# Reshaping a nanobody against ribosome-binding factor A

The surface this nanobody covers on Mesomycoplasma ribosome-binding factor A is a stretch of β-sheet with its neighboring helices and loops. All effects on binding described here are estimated from computed structures, and neither has been checked by experiment.

Target sequence: MNNINHLKRETHFLRLISEIFQENFSDKFGVTVSWVKLTNDKSHLYIYLVFDQDEEQNLKYIQNAGKFIRLKLGNIAVGFKVPQLHFEIDPVTKRVESIDQILEKIHHEN

Starting nanobody: DVQLQASGGGSVQAGGSLRLSCVASQNISRFRYMGWYRQVPGSQRERVALIGPFNKKLAGSVEGRFTISRDNAKNSIYLQMNNLKPEDSAVYYCRAAAEGSYWGQGTQVTVSS

Computed backbone of the complex, before any changes:
Amino acid sequence: MNNINHLKRETHFLRLISEIFQENFSDKFGVTVSWVKLTNDKSHLYIYLVFDQDEEQNLKYIQNAGKFIRLKLGNIAVGFKVPQLHFEIDPVTKRVESIDQILEKIHHEN
Amino acid sequence: DVQLQASGGGSVQAGGSLRLSCVASQNISRFRYMGWYRQVPGSQRERVALIGPFNKKLAGSVEGRFTISRDNAKNSIYLQMNNLKPEDSAVYYCRAAAEGSYWGQGTQVTVSS
């Protein structure tokens, strides 16, 4: 298995997805693509998102636009099978915000 | 372990400019994204700007006034803050995200009326 080729395709999809989001969603919904994960069989692309606000509601909007996003990806991902898309909130951002809230509470009480 | 060092804060009059810098102890190409957050006492940290390898995003409240940039050769990101307002006063933190998250020490920005 050539790990470098997998990473290159993953980076390629990150670039294409980021372009689609910048053009269609980022300013209106306060959303930024954080990173992507392509499955080893290349059939599924997990797209992790960072939202400025209302992350659950805005995630649902993005999920409902999934066919539109996949169509856009298909028009620009020449030479590659278009994976099925999955949109999720970036767990790294969520974990850090929870820790930050805990740290703020500790500092306030001390 | 990753160390982030933020600098460039200070006191300015409204309408003024400041440039914040954040230097990482490791090659910043390893991070999924970096960014700037700000915090006033008693509030949660607010995302101000994010920058990744292919994209960047400013919070709506600072769009058109702030610019985020990245210099891989210097392992640094920058926040150029123009037309500063009193509501921009806060402690500004640099963040780098990979599989986990790293925070710099804050740098104080104070904008006088």

Residues are numbered sequentially along each chain, not by an antibody scheme. Each step makes replacements in the reference, the best binder so far. At first this is the starting nanobody, which has no reliably modeled position on the target.

## Step 1: Leu50His and Phe54Trp

With Leu50His and Phe54Trp, the binder is predicted to hold the target less tightly. These CDR2 replacements make one side chain more polar and enlarge another. Neither design docks convincingly, so contacts cannot explain the decline.

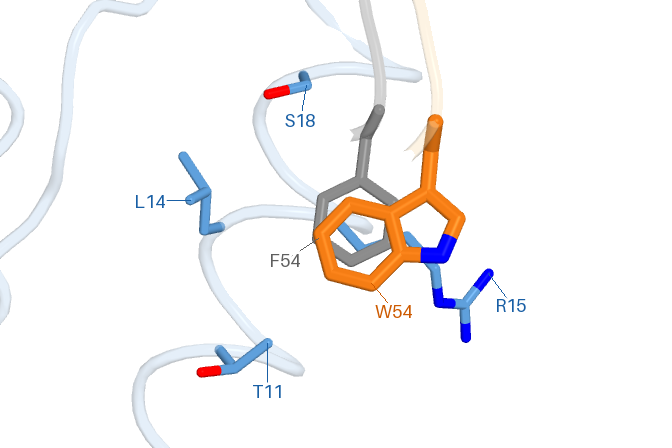
Phe54Trp, with the old side chain in gray, the new one in orange, and target Thr11, Leu14, Arg15 and Ser18 in blue. Throughout, dashed lines are the polar contacts of just the one model drawn; some don't hold up in repeat predictions, and the text doesn't count them.

## Step 2: Gly52Ala and Ala98Thr

The predicted effect of Gly52Ala and Ala98Thr on binding is positive. The binder now settles into a defined position, with Ala52 in CDR2 grazing target Thr32, Val33 and Ser34, and Thr98 in CDR3 brushing target Val92.

Such light contacts explain little. Alanine may stiffen CDR2, since it allows fewer backbone shapes than glycine, but the two contributions cannot be separated. Both replacements enter the reference.

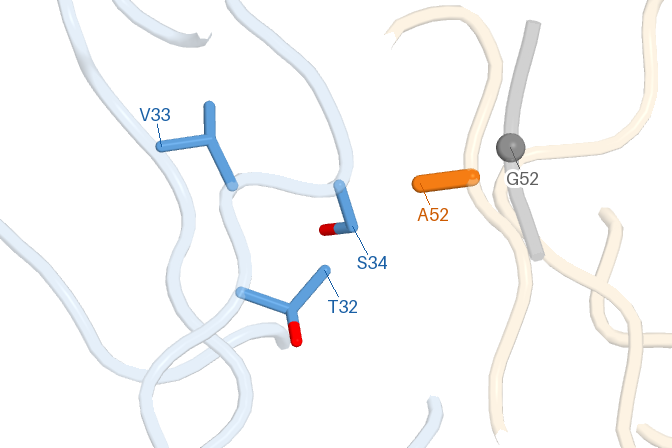
Gly52Ala beside target Thr32, Val33 and Ser34.

## Step 3: Phe54Gln

The Phe54Gln variant is expected to bind far more weakly than the reference. Phe54 rests against Thr11, Leu14 and Arg15 on a target helix, whereas the glutamine variant has no dependable placement. The ring probably covers the leucine and the nonpolar parts of its neighbors in a way that a flexible, polar amide cannot.

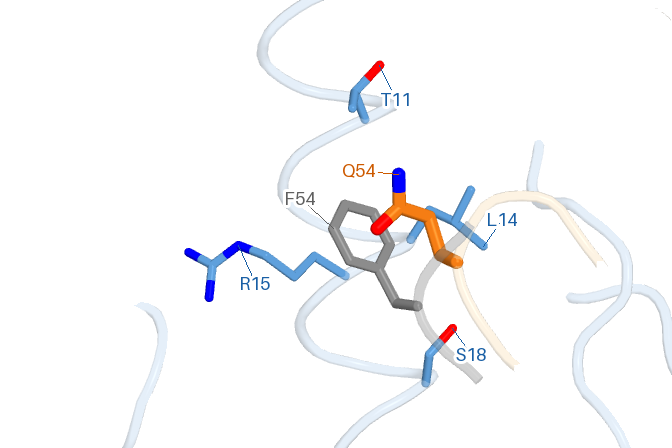
Phe54Gln with target Thr11, Leu14, Arg15 and Ser18.

## Step 4: Tyr33Ala

Once Tyr33Ala is made, the modeled interaction is undermined. Tyr33 in CDR1 lies against Val50 in the target's sheet, and with alanine the docking becomes uncertain. A methyl group is probably too short to fill the space the ring leaves.

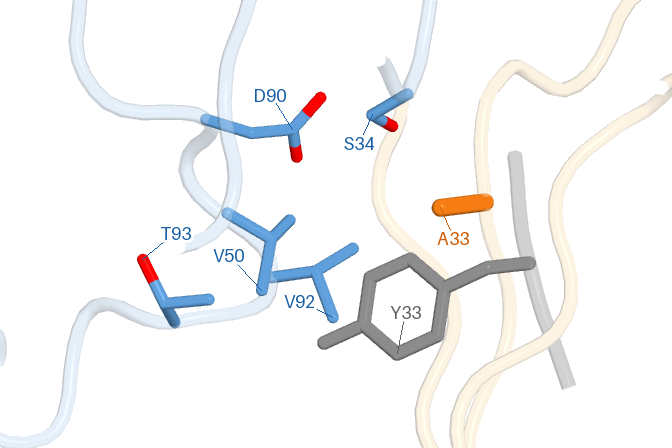
Tyr33Ala with target Ser34, Val50, Asp90, Val92 and Thr93.

## Step 5: Gly100Arg

For Gly100Arg, the computed verdict is worsened binding. Gly100 in CDR3 only skims target Val92, and the arginine variant finds no clear position. A long, charged side chain might disturb this loop, but so faint a contact does not establish a cause.

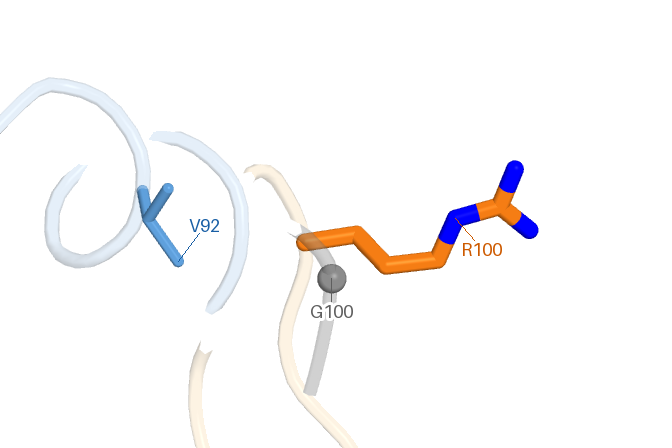
Gly100Arg near target Val92.

## Step 6: Arg32His and Lys57Tyr

Placed in the reference, Arg32His and Lys57Tyr shift predicted binding unfavorably. Arg32 in CDR1 leans on target Trp35 and Val92 and forms a salt bridge with Asp90, while Lys57 in CDR2 meets target Gly30. The variant cannot be placed reliably. Histidine is shorter than arginine and mostly neutral, so it may fail to keep the bridge, though the tyrosine could also contribute.

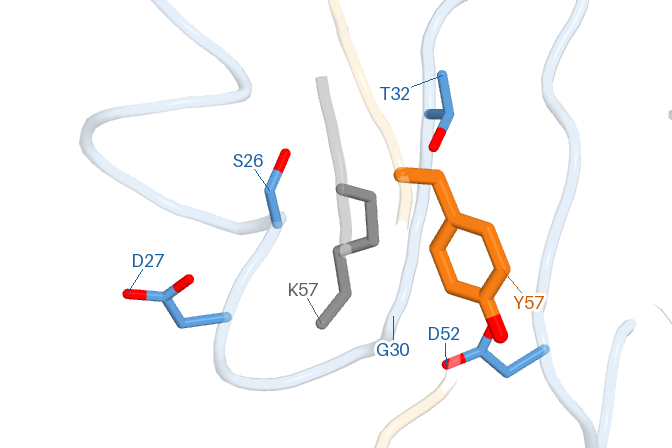
Lys57Tyr with target Ser26, Asp27, Gly30, Thr32 and Asp52.

## Step 7: Ala52His and Phe54Asn

With Ala52His and Phe54Asn, the modeled binder appears to bind far less tightly and loses its defined position. Histidine adds bulk where Ala52 just reaches the target strand from Thr32 to Ser34. Asparagine removes the ring that covers target Thr11, Leu14 and Arg15. That loss could suffice, as Phe54Gln suggests, so the cost of histidine is unknown.

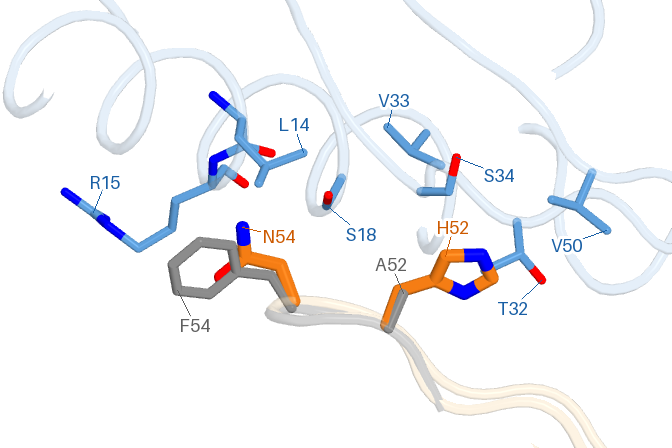
Phe54Asn and Ala52His laid onto the reference pose, with target Leu14, Arg15, Thr32 and Ser34 among the residues drawn.

## Step 8: Leu50Tyr and Glu99Phe

The computed effect of Leu50Tyr and Glu99Phe on binding is strongly negative. In the reference, Leu50 nestles against target Thr32 and Val50, and the backbone of Glu99 in CDR3 hydrogen-bonds to target Arg95. No convincing complex emerges for the variant. Tyrosine may crowd the sheet, or phenylalanine may unsettle CDR3 while removing a negative charge near the arginine.

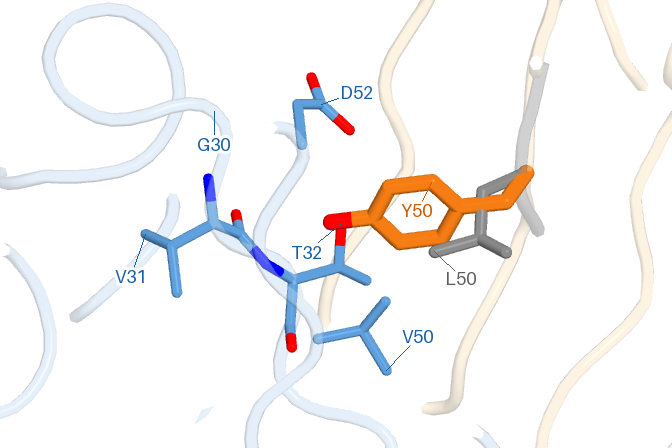
Leu50Tyr laid onto the reference pose, with target Gly30, Val31, Thr32, Val50 and Asp52.

## Step 9: Ser29Leu

The Ser29Leu variant is predicted to bind more weakly than the reference. Ser29 in CDR1 has no consistent target contact, yet leucine leaves the docking unresolved. The contacts offer no explanation, although an indirect effect on loop shape is possible.

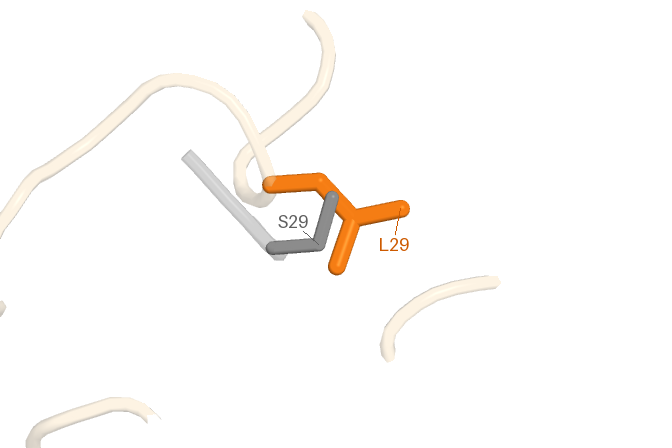
Ser29Leu, with no target residue close enough to be drawn.

## Step 10: Ala97Pro and Gly100Arg

Once Ala97Pro and Gly100Arg are made, predicted binding stays about level with the reference. Proline keeps alanine's packing against target Val92, while arginine loses glycine's light contact there. The binder shifts: its Asn55 gains hydrogen bonds to target Gln22 and the Ser18 backbone, and its Arg95 forms a salt bridge with target Asp100.

Since Gly100Arg alone is unfavorable, proline seems to compensate, perhaps by reshaping CDR3. Neither replacement is carried forward.

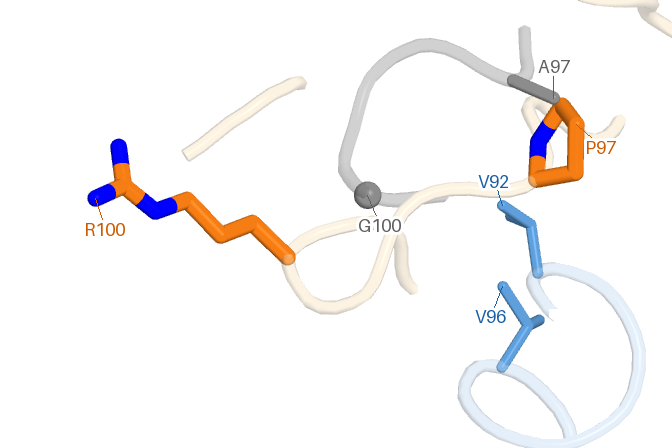
Ala97Pro and Gly100Arg with target Val92 and Val96.

## Step 11: Arg32Val

For Arg32Val, the predicted verdict is much worse binding. The variant has no trustworthy placement, and this time position 32 changes alone. Arginine offers both a long stem for packing against target Trp35 and Val92 and a charged tip for Asp90. Short, neutral valine presumably cannot do both jobs.

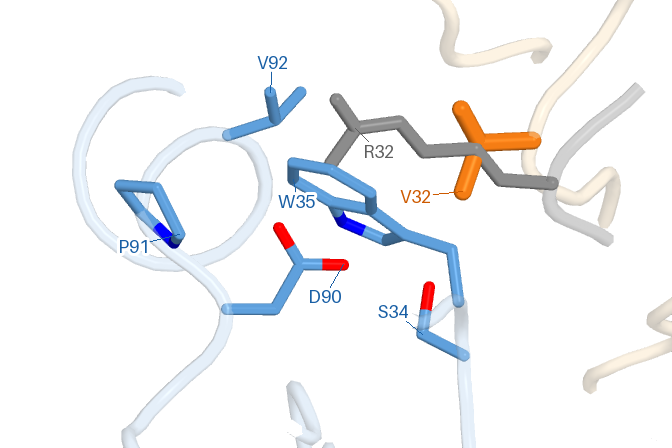
Arg32Val with target Ser34, Trp35, Asp90, Pro91 and Val92.

## Step 12: Phe54Arg and Thr98Asp

Introducing Phe54Arg and Thr98Asp shifts computed binding sharply for the worse, and the binder's position becomes unclear. Arginine would put a positive charge where the ring meets target Leu14 and Arg15. Aspartate would put a negative one where threonine brushes the target's nonpolar Val92. Either mismatch could contribute.

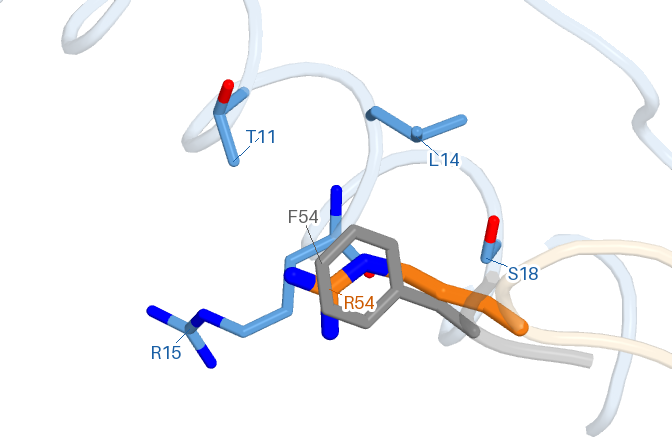
Phe54Arg with target Thr11, Leu14, Arg15 and Ser18.

## Step 13: Lys57Arg

With Lys57Arg, the binder is predicted to grip the target far more tightly. Lysine rests only against target Gly30. Arginine keeps that contact, adds Val31, hydrogen-bonds to the Ser26 backbone, and forms salt bridges with both Asp27 and Asp52 of the target. Elsewhere, binder Ser101 gains packing against target Val96.

The charge is unchanged, so geometry probably matters: arginine's broad guanidinium group can engage several acceptors across a wider span than lysine's amine. This variant becomes the reference.

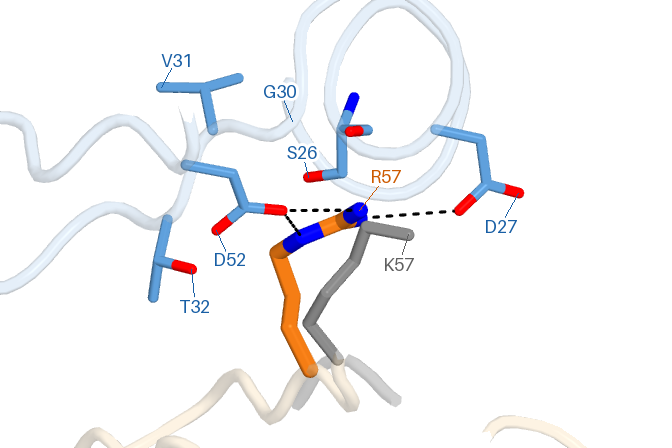
Lys57Arg with target Ser26, Asp27, Gly30, Val31, Thr32 and Asp52.

## Step 14: Pro53Arg and Thr98Ala

The modeled effect of Pro53Arg and Thr98Ala on binding is positive. Arg53 in CDR2 lies against target Leu14 as proline does, and the restored Ala98 still grazes target Val92. Binder Ala97 gains packing on that valine. Meanwhile, binder Asn55 loses a hydrogen bond to target Ser18, and binder Arg95 loses packing against target Val96.

This exchange does not clearly explain the gain or assign it to one replacement. Both pass into the reference.

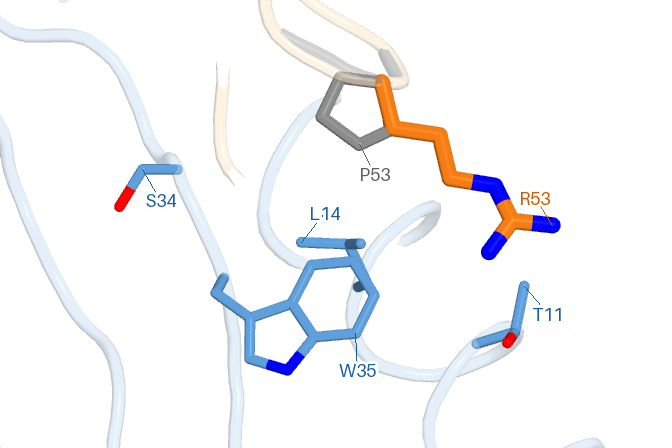
Pro53Arg with target Thr11, Leu14, Ser34 and Trp35.

## Step 15: Ala52Tyr

The Ala52Tyr variant is expected to bind more weakly than the reference. Tyrosine presses on target Thr32 and Ser34, which alanine only skims, and the binder shifts. Its Arg32 gains packing on target Ser34 and Asp90. Its Tyr33, however, loses packing on target Ser34 and Val50 and trades a hydrogen bond to Thr93 for simple packing. The larger ring seems to make its own contacts at a neighbor's expense.

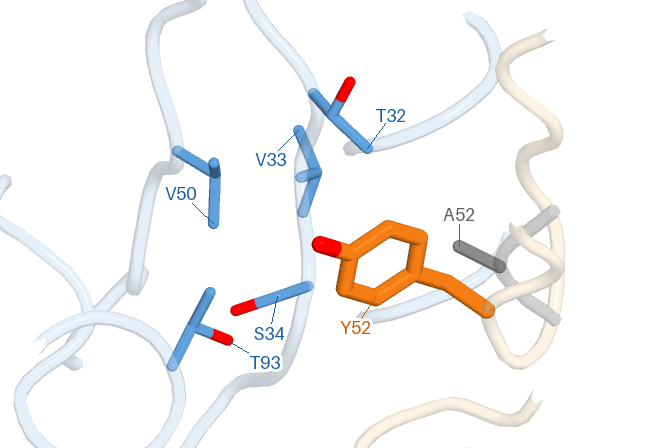
Ala52Tyr with target Thr32, Val33, Ser34, Val50 and Thr93.

## Step 16: Arg57Ser and Ala98Phe

Once Arg57Ser and Ala98Phe are made, the predicted interaction is severely undermined. Serine exchanges arginine's whole network for a hydrogen bond to target Thr32, while Phe98 hardly engages target Val92 despite its size. Binder Tyr33 also loses packing on target Ser34.

New contacts from binder Arg47, Asn55 and Lys56 to target Asp52, Ser26 and Gln22, respectively, do not compensate. The lost salt bridges are a plausible cause, though Arg57Ser is not tested alone.

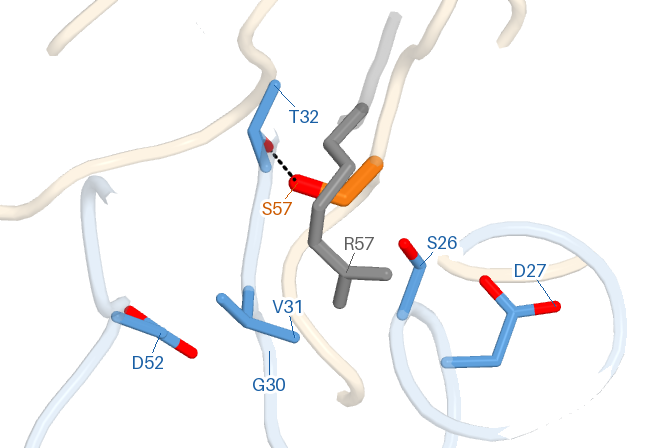
Arg57Ser with target Ser26, Asp27, Gly30, Val31, Thr32 and Asp52.

## Step 17: Arg32Tyr and Phe54His

For Arg32Tyr with Phe54His, the computed verdict is much worse binding. Tyr32 keeps contact with target Trp35 but gives up Val92 and the Asp90 salt bridge. His54 retains target Leu14 and Arg15 while trading Thr11 for Ser18, and binder Ala97 loses its packing on Val92. Rings at these positions apparently do not suffice when one removes a charge and the other adds polarity.

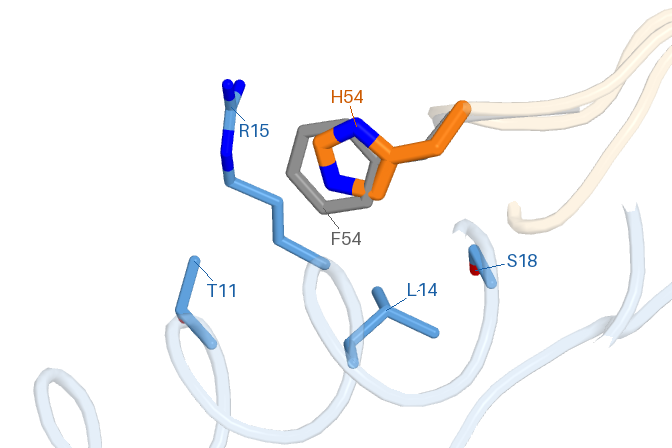
Phe54His with target Thr11, Leu14, Arg15 and Ser18.

## Step 18: Arg32Met and Gly100Val

Placed in the reference, Arg32Met and Gly100Val shift predicted binding unfavorably. Methionine reaches target Trp35 but loses Val92 and the Asp90 salt bridge, while valine, like glycine, only brushes Val92. Binder Tyr33 gains a hydrogen bond to Asp90, and binder Ala97 loses packing on Val92. Length without charge seems a partial substitute at position 32, although valine may share the cost.

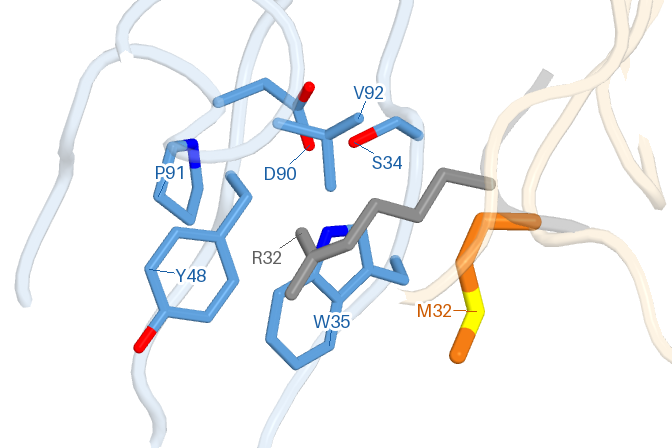
Arg32Met with target Ser34, Trp35, Tyr48, Asp90, Pro91 and Val92.

## Step 19: Asn55Tyr and Arg57Thr

With Asn55Tyr and Arg57Thr, the binder is predicted to bind far less tightly. In the reference, Asn55 in CDR2 rests on target Ser18 and hydrogen-bonds to Gln22. The variant sits differently: Tyr55 meets target Val96, Ile99, Asp100 and Leu103, with its backbone hydrogen-bonded to Asp100.

Thr57 merely grazes target Val96, the arginine network is gone, and binder Tyr33 and Arg53 lose their packing on the sheet and helix. The new hydrophobic contacts apparently cannot repay those losses.

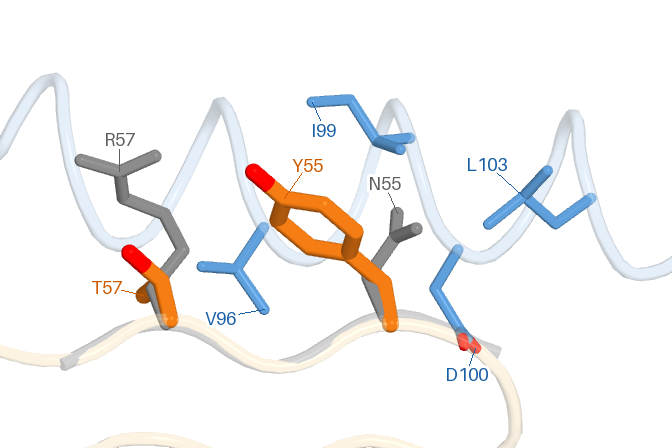
Asn55Tyr and Arg57Thr, with the old binder laid onto the new pose beside target Val96, Ile99, Asp100 and Leu103.

## The resulting design

The best design is the reference from step 14, which differs from the start by Gly52Ala, Pro53Arg and Lys57Arg. It is predicted to bind far better than the starting nanobody, through a confidently modeled interface.

Final sequence: DVQLQASGGGSVQAGGSLRLSCVASQNISRFRYMGWYRQVPGSQRERVALIARFNKRLAGSVEGRFTISRDNAKNSIYLQMNNLKPEDSAVYYCRAAAEGSYWGQGTQVTVSS

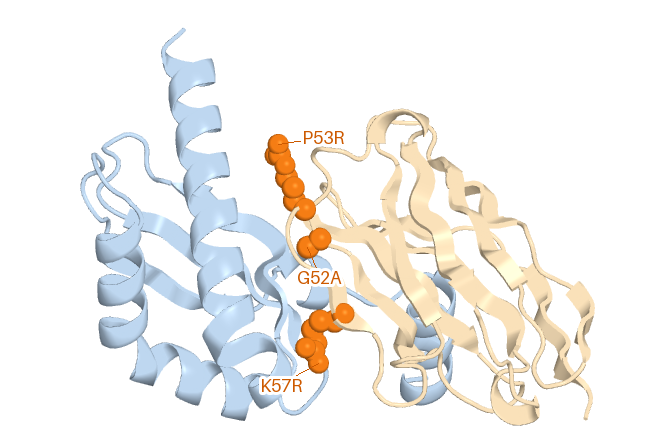
The final complex, with the target in pale blue, the binder in pale orange and side chains that differ from the start as orange spheres.

## What this target wants from a binder

The predictions favor arginines that combine packing with salt bridges: binder Arg57 between target Asp27 and Asp52, and binder Arg32 beside target Trp35, Val92 and Asp90. They also favor a nonpolar phenyl ring at binder position 54, against the helix bearing target Leu14, and tyrosine at position 33, over target Val50 and hydrogen-bonded to Thr93.

The supporting contacts are less directly tested. Binder Leu50, Arg53 and Ala97 supply packing, Asn55 hydrogen-bonds to target Gln22, and binder Arg95 to the target's Val92 backbone. Framework Arg47 engages target Asp52 and the Phe51 backbone.

The models favor keeping binder position 52 small, and they disfavor neutral residues at 32 or 57, polar ones at 54, and a truncated side chain at 33. Across these steps, new contacts bring no predicted gain when they come at the expense of those anchors.